Designing a minibinder for a Trichomonas vaginalis protein

The target is the bacteriophage T5 Orf172 DNA-binding domain-containing protein of Trichomonas vaginalis.

Target sequence: MISVAFHGTRAYLIDKSLIPIVLLWLDPVVGYNFITYGSFDSERCSEGLLYIVQKPKDFNTKRYKIGRTYNITQRYDSTVNRVKVVFVNDMRAAETELLEKFEKMYGAPTKGKETFEVDEIDKAIKLFDEVAEKYM

Starting binder: NKLLDLFEDFDDDDDAKDLLREVIKIAKKEGGSKESIMLVVAIIAAAVIELLGEDKLNLEFEDEDGETVTVIVDKDGDDTHVIISMN

Structure prediction before any mutation:
Amino acid sequence: MISVAFHGTRAYLIDKSLIPIVLLWLDPVVGYNFITYGSFDSERCSEGLLYIVQKPKDFNTKRYKIGRTYNITQRYDSTVNRVKVVFVNDMRAAETELLEKFEKMYGAPTKGKETFEVDEIDKAIKLFDEVAEKYM
Amino acid sequence: NKLLDLFEDFDDDDDAKDLLREVIKIAKKEGGSKESIMLVVAIIAAAVIELLGEDKLNLEFEDEDGETVTVIVDKDGDDTHVIISMN
């Protein structure tokens, strides 16, 4: 059950079965994927963007996030430093290898699964490029 | 499809804020009352805490119209408690 209180008042008691219904209303593809696959996986387009970014909260630190996306400007607005963005023909495979190599070089992610403490960003960019080149 | 991208590439609290900001944008576009928008956001926040793998979530952010949104989620076994405000 989900209990919802609007600040200072209790308003609703909701069955969790409403989650997929709300997801479908928000976006049919998101809702369909959730109901069908039990996850948020999309269609299997393999081509996309591999990236290194730094979010504003991490400016002036050594923390960097790596990832993949179909559209970097849709995913991150102009406040995010886009350190490196490269088109690859298999972004899921590229990201998997990239995460593995970053973990080997920099240790376990510092927050979540995809943020790393990077001492020398120029070396991280070289590693990124080496991985991305394999999927170009 | 920004909402789909946010769900697929979900990692941390900042991603949660981005996702909930997009949910608010969609709900406002559909002409919902503030109460109905907060309800939709609360339901999705209950899903978001599962993606984070946390028992507690405390978010404060601004939506695209500059309103401050506060979302507090607390998982207690199979029950999820959400406190939400938009100002």

All structures and outcomes here are computed predictions, and none has been confirmed by experiment.

Q: Binder M38 rests on target F6, and binder I43 on target I14, I19 and V22. What do the substitutions M38G and I43V do?

A: They are predicted to be harmless. G38 gives up target F6, but V43 keeps its hydrophobic partners and adds L18, perhaps limiting the cost. The starting binder remains the working design, which only a superior mutant replaces.

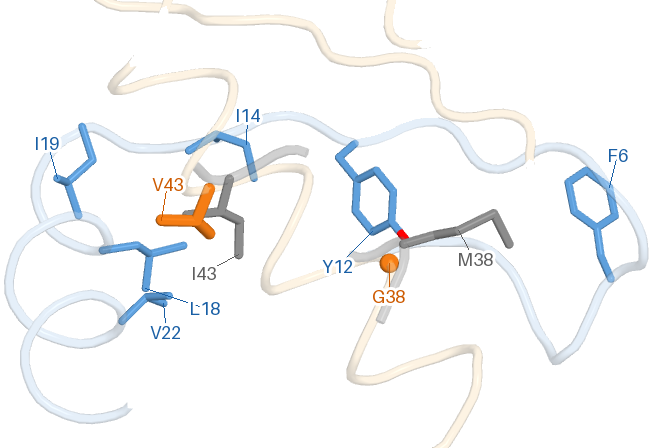
I43V and M38G near target F6, I14, I19 and V22, with old side chains gray, new ones orange and target residues blue. In every panel, a dashed line is a polar contact in that particular model; only those that persist from model to model count as bonds in the text.

Q: Binder L6 lies against target R75, and D12 forms a salt bridge with target K55. How does L6K with D12K fare?

A: The calculation strongly disfavors it and finds no reliable binding arrangement. Either new lysine may be repelled by its positively charged neighbor.

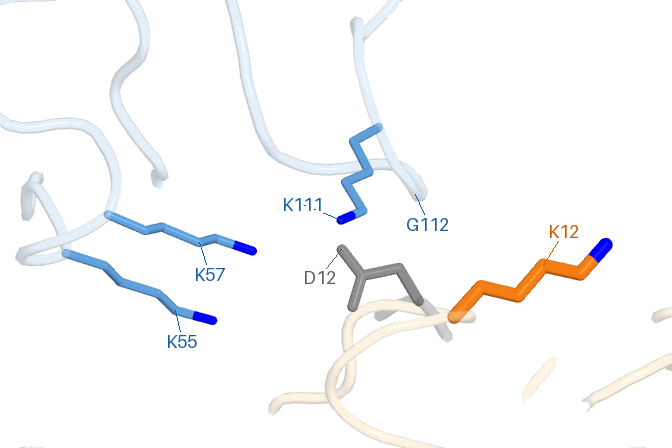
D12K with target K55, K57 and K111.

Q: Binder D9 bonds to target Y51 and R75, A27 touches W25, E35 meets F6 and Y12, and E50 grazes K16. What follows from D9N, A27Q, E35Q and E50A?

A: The modelled interface deteriorates. N9 turns to target R68, Q27 keeps W25, Q35 loses Y12, and A50 has no steady partner. Losing the salt bridge to target R75 is one plausible cause.

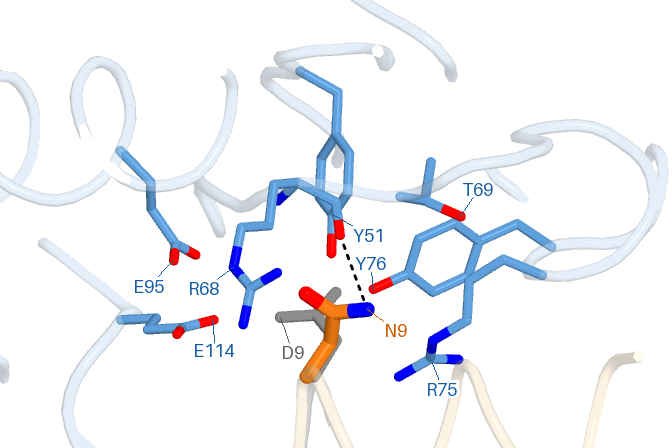
D9N with target Y51, R68 and R75.

Q: Binder D11 hydrogen-bonds to the backbone of target K113 beside acidic E114, while A42 touches target V4. What about D11H with A42R?

A: The score hardly moves. The binder repositions, with H11 hydrogen-bonding to target R68 and E114, and R42 lying against Y12. New salt bridges elsewhere may offset lost contacts.

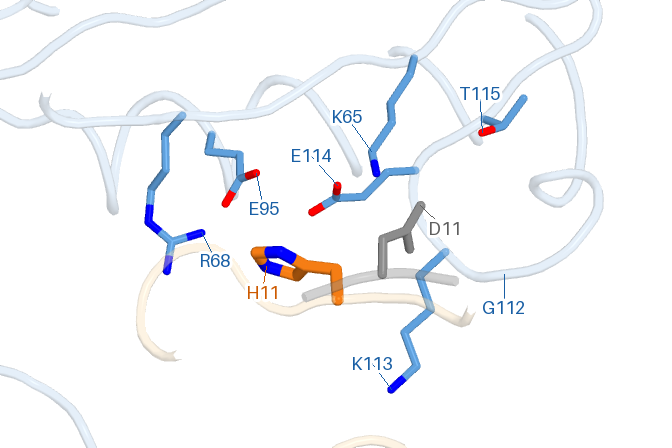
D11H with target R68, K113 and E114.

Q: Binder L3 contacts target L26 and V30, and L39 contacts V4, Y12 and I14. What happens with L3E and L39P?

A: This mutant is far inferior by the score, and its placement is uncertain. Glutamate brings charge to a hydrophobic patch and proline tends to break helices, so either could be responsible.

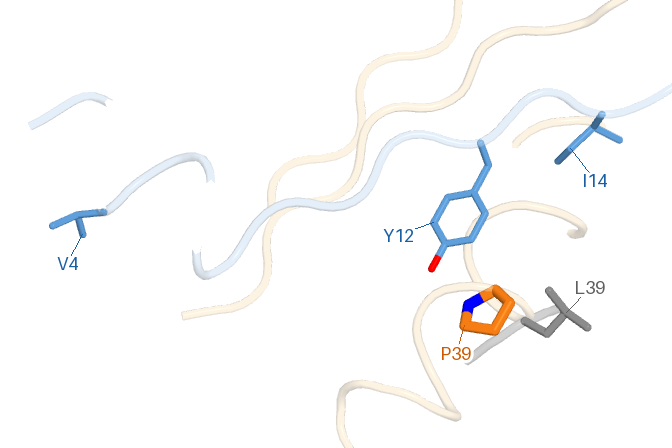
L39P with target V4, Y12 and I14.

Q: Binder E8 hydrogen-bonds to the backbone of target S42, and V23 touches target L26. Do E8N and V23Y make a difference?

A: The calculation is indifferent. In a shifted complex, N8 meets target Y70 and Y23 still reaches L26, suggesting some latitude at both positions.

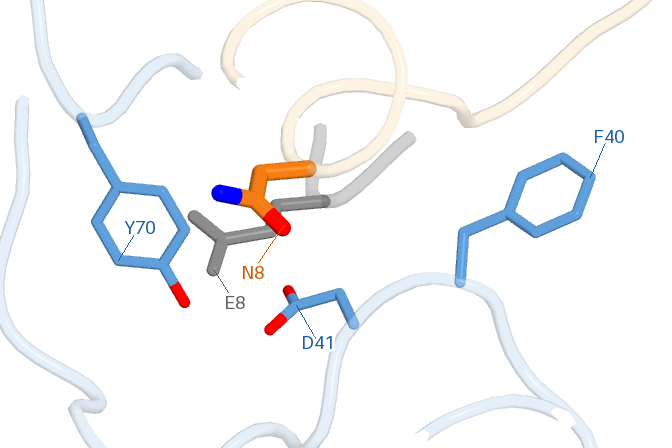
E8N with target F40, D41 and Y70, the old binder overlaid on the new pose.

Q: Binder N1 bonds to target D27 and Q74, A47 touches I19, H81 hydrogen-bonds to S3, and I84 pairs with the backbone of A5 and H7. How do N1S, A47L, H81L and I84V fare?

A: The modelled interface improves, and this becomes the working design. S1 keeps the same bonds, while L47 reaches target I19, L23, F34 and F40. The binder's strand changes partners, with V84 pairing with target R10 and L81 only brushing the surface. Better hydrophobic filling by L47 may help, though no substitution is tested alone.

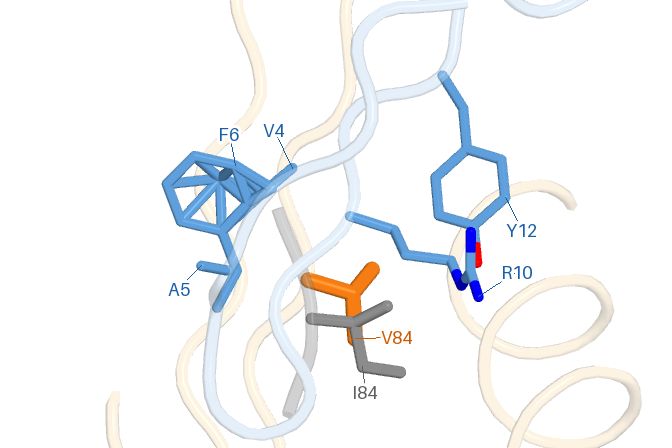
I84V with target A5, F6, R10 and Y12.

Q: Binder D12 now leans on target K111, and E35 grazes R10 and Y12. What do D12V and E35Y bring?

A: They are predicted to be very harmful, leaving no trustworthy model of the complex. Both remove negative charge near basic target residues, which may matter.

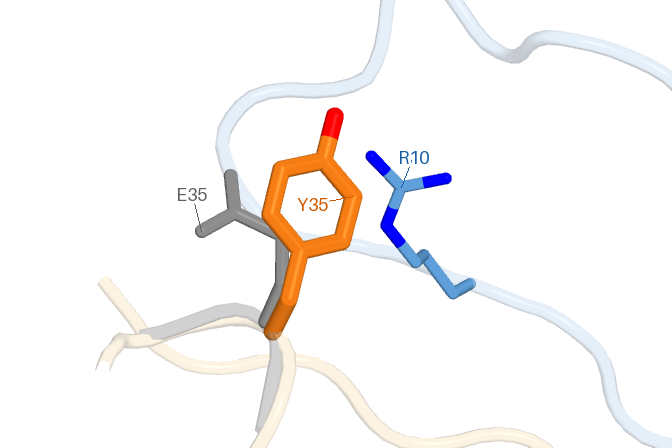
E35Y near target R10, the mutant overlaid on the earlier design's pose.

Q: Binder S85 hydrogen-bonds to target T9, and N87 skims H7. What is the effect of S85E and N87L?

A: The pair is neutral by the score. Both contacts persist, so this end of the strand seems permissive.

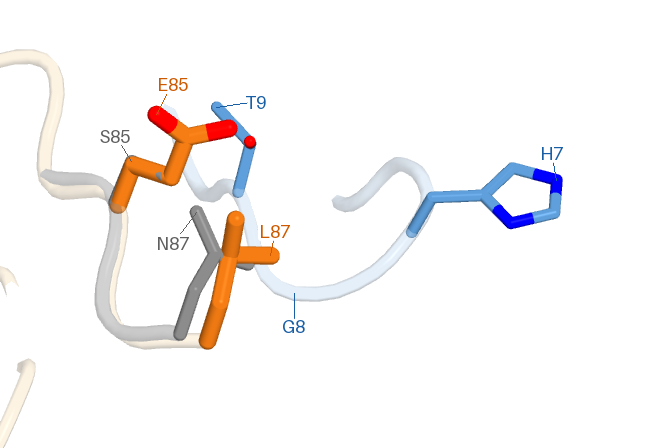
S85E and N87L with target H7, G8 and T9.

Q: Binder L47 sits among target I19, L23, F34 and F40, while D79 brushes L13. How does L47N with D79W compare?

A: It is disfavored by the calculation. W79 gains contact with target L13, I14 and D15, but N47 retains only I19. A polar amide probably suits this hydrophobic patch poorly.

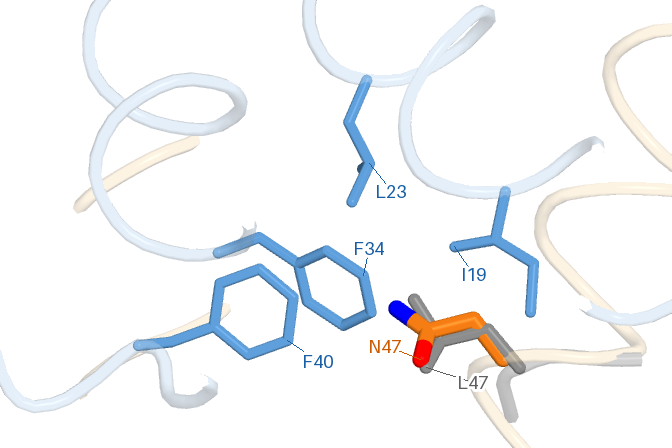
L47N with target I19, L23, F34 and F40.

Q: Binder L3 touches target L26, F7 meets L23, V30 and F40, D11 bonds to the backbone of K113 and E114, and L47 occupies its hydrophobic patch. What comes of L3I, F7L, D11Y and L47F?

A: The mutant is inferior by the score. I3 moves to target D27, L7 loses L23, and Y11 loses the backbone hydrogen bonds, while F47 keeps leucine's partners. Any of these losses could contribute.

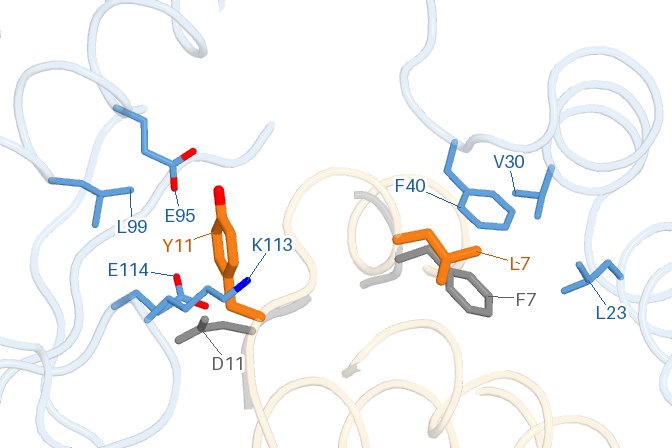
D11Y and F7L with target L23, V30, F40, K113 and E114.

Q: Binder F7 contacts target L23, V30 and F40, and I26 touches target L26. What about F7Y with I26F?

A: The prediction is that they are harmful. Y7 hydrogen-bonds to the backbone of target G38 and meets F34 but leaves L23 and V30, while F26 adds W25. The hydroxyl may draw the ring out of its hydrophobic seat.

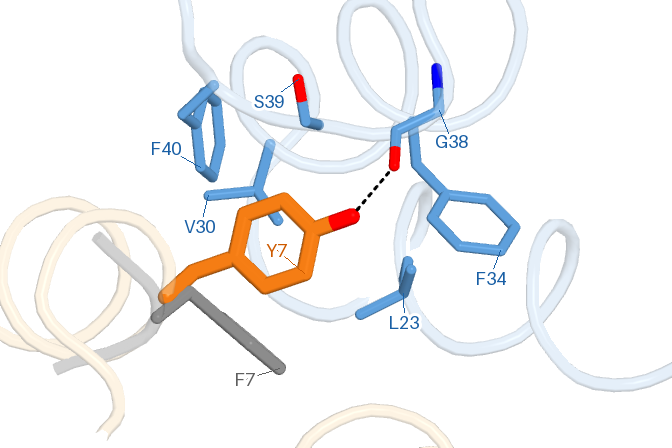
F7Y with target L23, V30, F34, G38 and F40.

Q: Binder D12 rests on target K111, and I44 on V22, L23 and L26. How do D12K and I44M perform?

A: The modelled interface deteriorates. M44 keeps its partners and adds target I19, whereas K12 leaves K111 for G112. Charge repulsion is a reasonable guess, though lysine is never tested alone here.

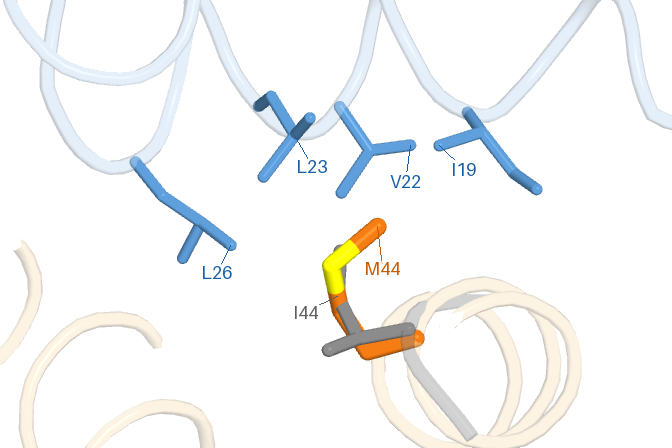
I44M with target I19, V22, L23 and L26.

Q: Binder E8 bonds to target S42, R44 and R68, K34 grazes G8, M38 lies on T9 and R10, and I44 meets V22, L23 and L26. What results from E8L, K34L, M38Y and I44W?

A: The calculation disfavors them. L8 trades polar bonds for target Y70, L34 skims R10, Y38 spreads from G8 to Y12, and W44 exchanges L23 for W25. The lost bonds or tryptophan's bulk may be the cost.

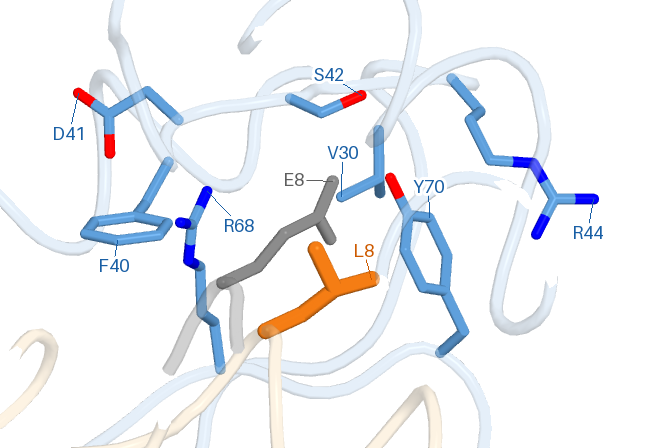
E8L with target S42, R44, R68 and Y70.

Q: Binder L4 touches target V30 and R44, and D5 bonds to R44 and Q74. Where do L4F and D5E lead?

A: They are predicted to be helpful and enter the working design. F4 contacts target V29, V30 and Y70, while E5 hydrogen-bonds to T69 and the backbone of Y70. Binder E8 gains a salt bridge to target R68. The larger ring and longer acid may together seat the first helix better.

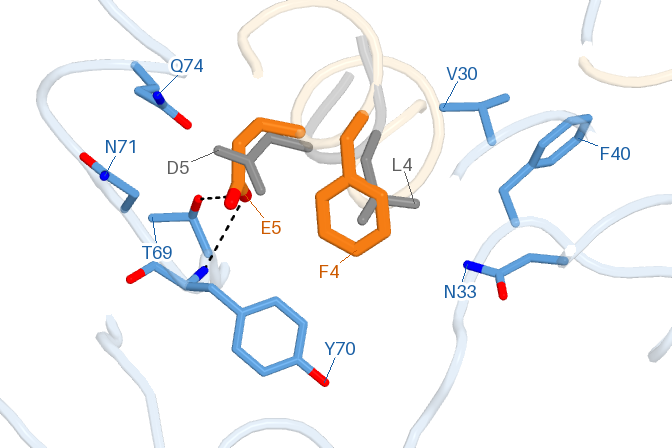
L4F and D5E with target V30, T69, Y70 and N71.

Q: Binder D13 forms a salt bridge with target K111, and V84 pairs with the backbone of R10 and touches Y12. What do D13E and V84I do?

A: The calculation favors them, and both are kept. E13 has no steady partner, I84 retains only the backbone pairing, and binder V40 gains target W25. These contacts do not readily explain the improvement.

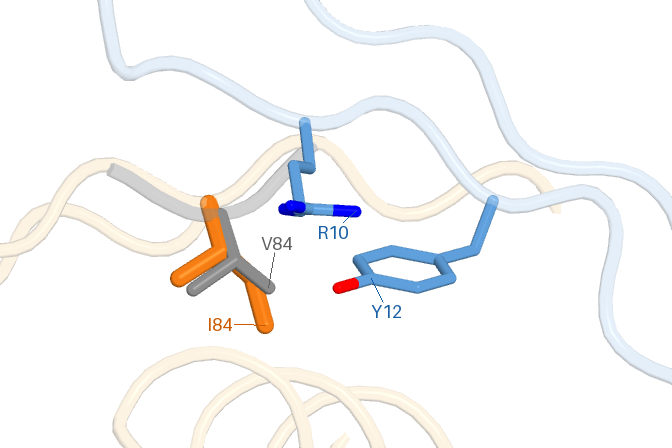
V84I with target R10 and Y12.

Q: Binder D11 bonds to the backbone of target K113 and E114, and L47 contacts I19, L23 and F40. How does D11R with L47I fare?

A: The modelled interface deteriorates sharply. R11 forms salt bridges with target E95 and E114, but loses the backbone bonds and approaches positively charged R68. I47 meets target F34 and F40 but abandons I19 and L23. Either loss may outweigh the new bridges.

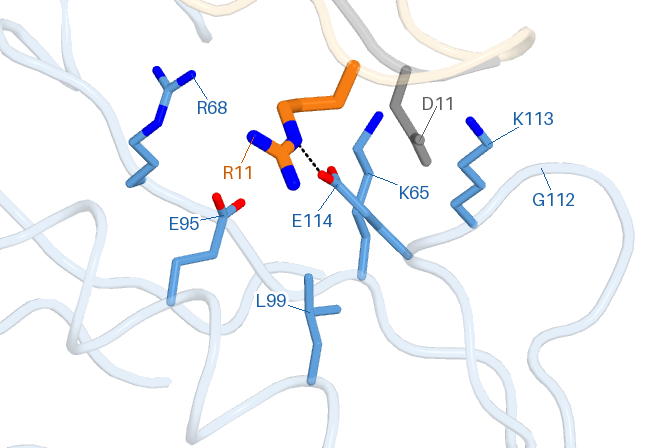
D11R with target R68, E95, K113 and E114.

The best design overall, far superior to the start by the score, carries N1S, L4F, D5E, D13E, A47L and H81L, with position 84 back at isoleucine.

Final binder: SKLFELFEDFDDEDDAKDLLREVIKIAKKEGGSKESIMLVVAIIAALVIELLGEDKLNLEFEDEDGETVTVIVDKDGDDTLVIISMN

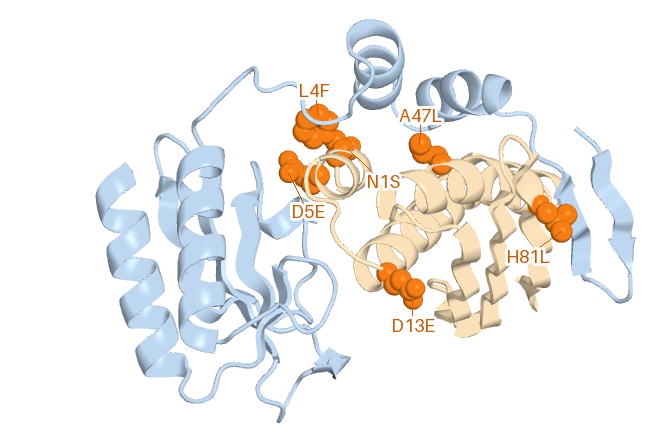
The final complex, with the target pale blue, the binder pale orange and side chains that differ from the start as orange spheres.

The predictions favor hydrophobic side chains against target I19, V22, L23, L26, V30 and F40, supplied by binder L3, F4, F7, I43, I44 and L47. They also favor an acidic stretch, with binder E5 hydrogen-bonding to target T69, D11 to the backbone of K113 and E114, and E8, D9, D14, D15 and D18 meeting target lysines and arginines. Binder positions 80, 82 and 84 add backbone pairing with target I14, Y12 and R10.

The calculation argues against lysine in the acidic stretch, proline in the third helix, polar groups in the hydrophobic patch, and replacing L47 even with another hydrophobic residue. Since substitutions always came in groups, these preferences remain inferences.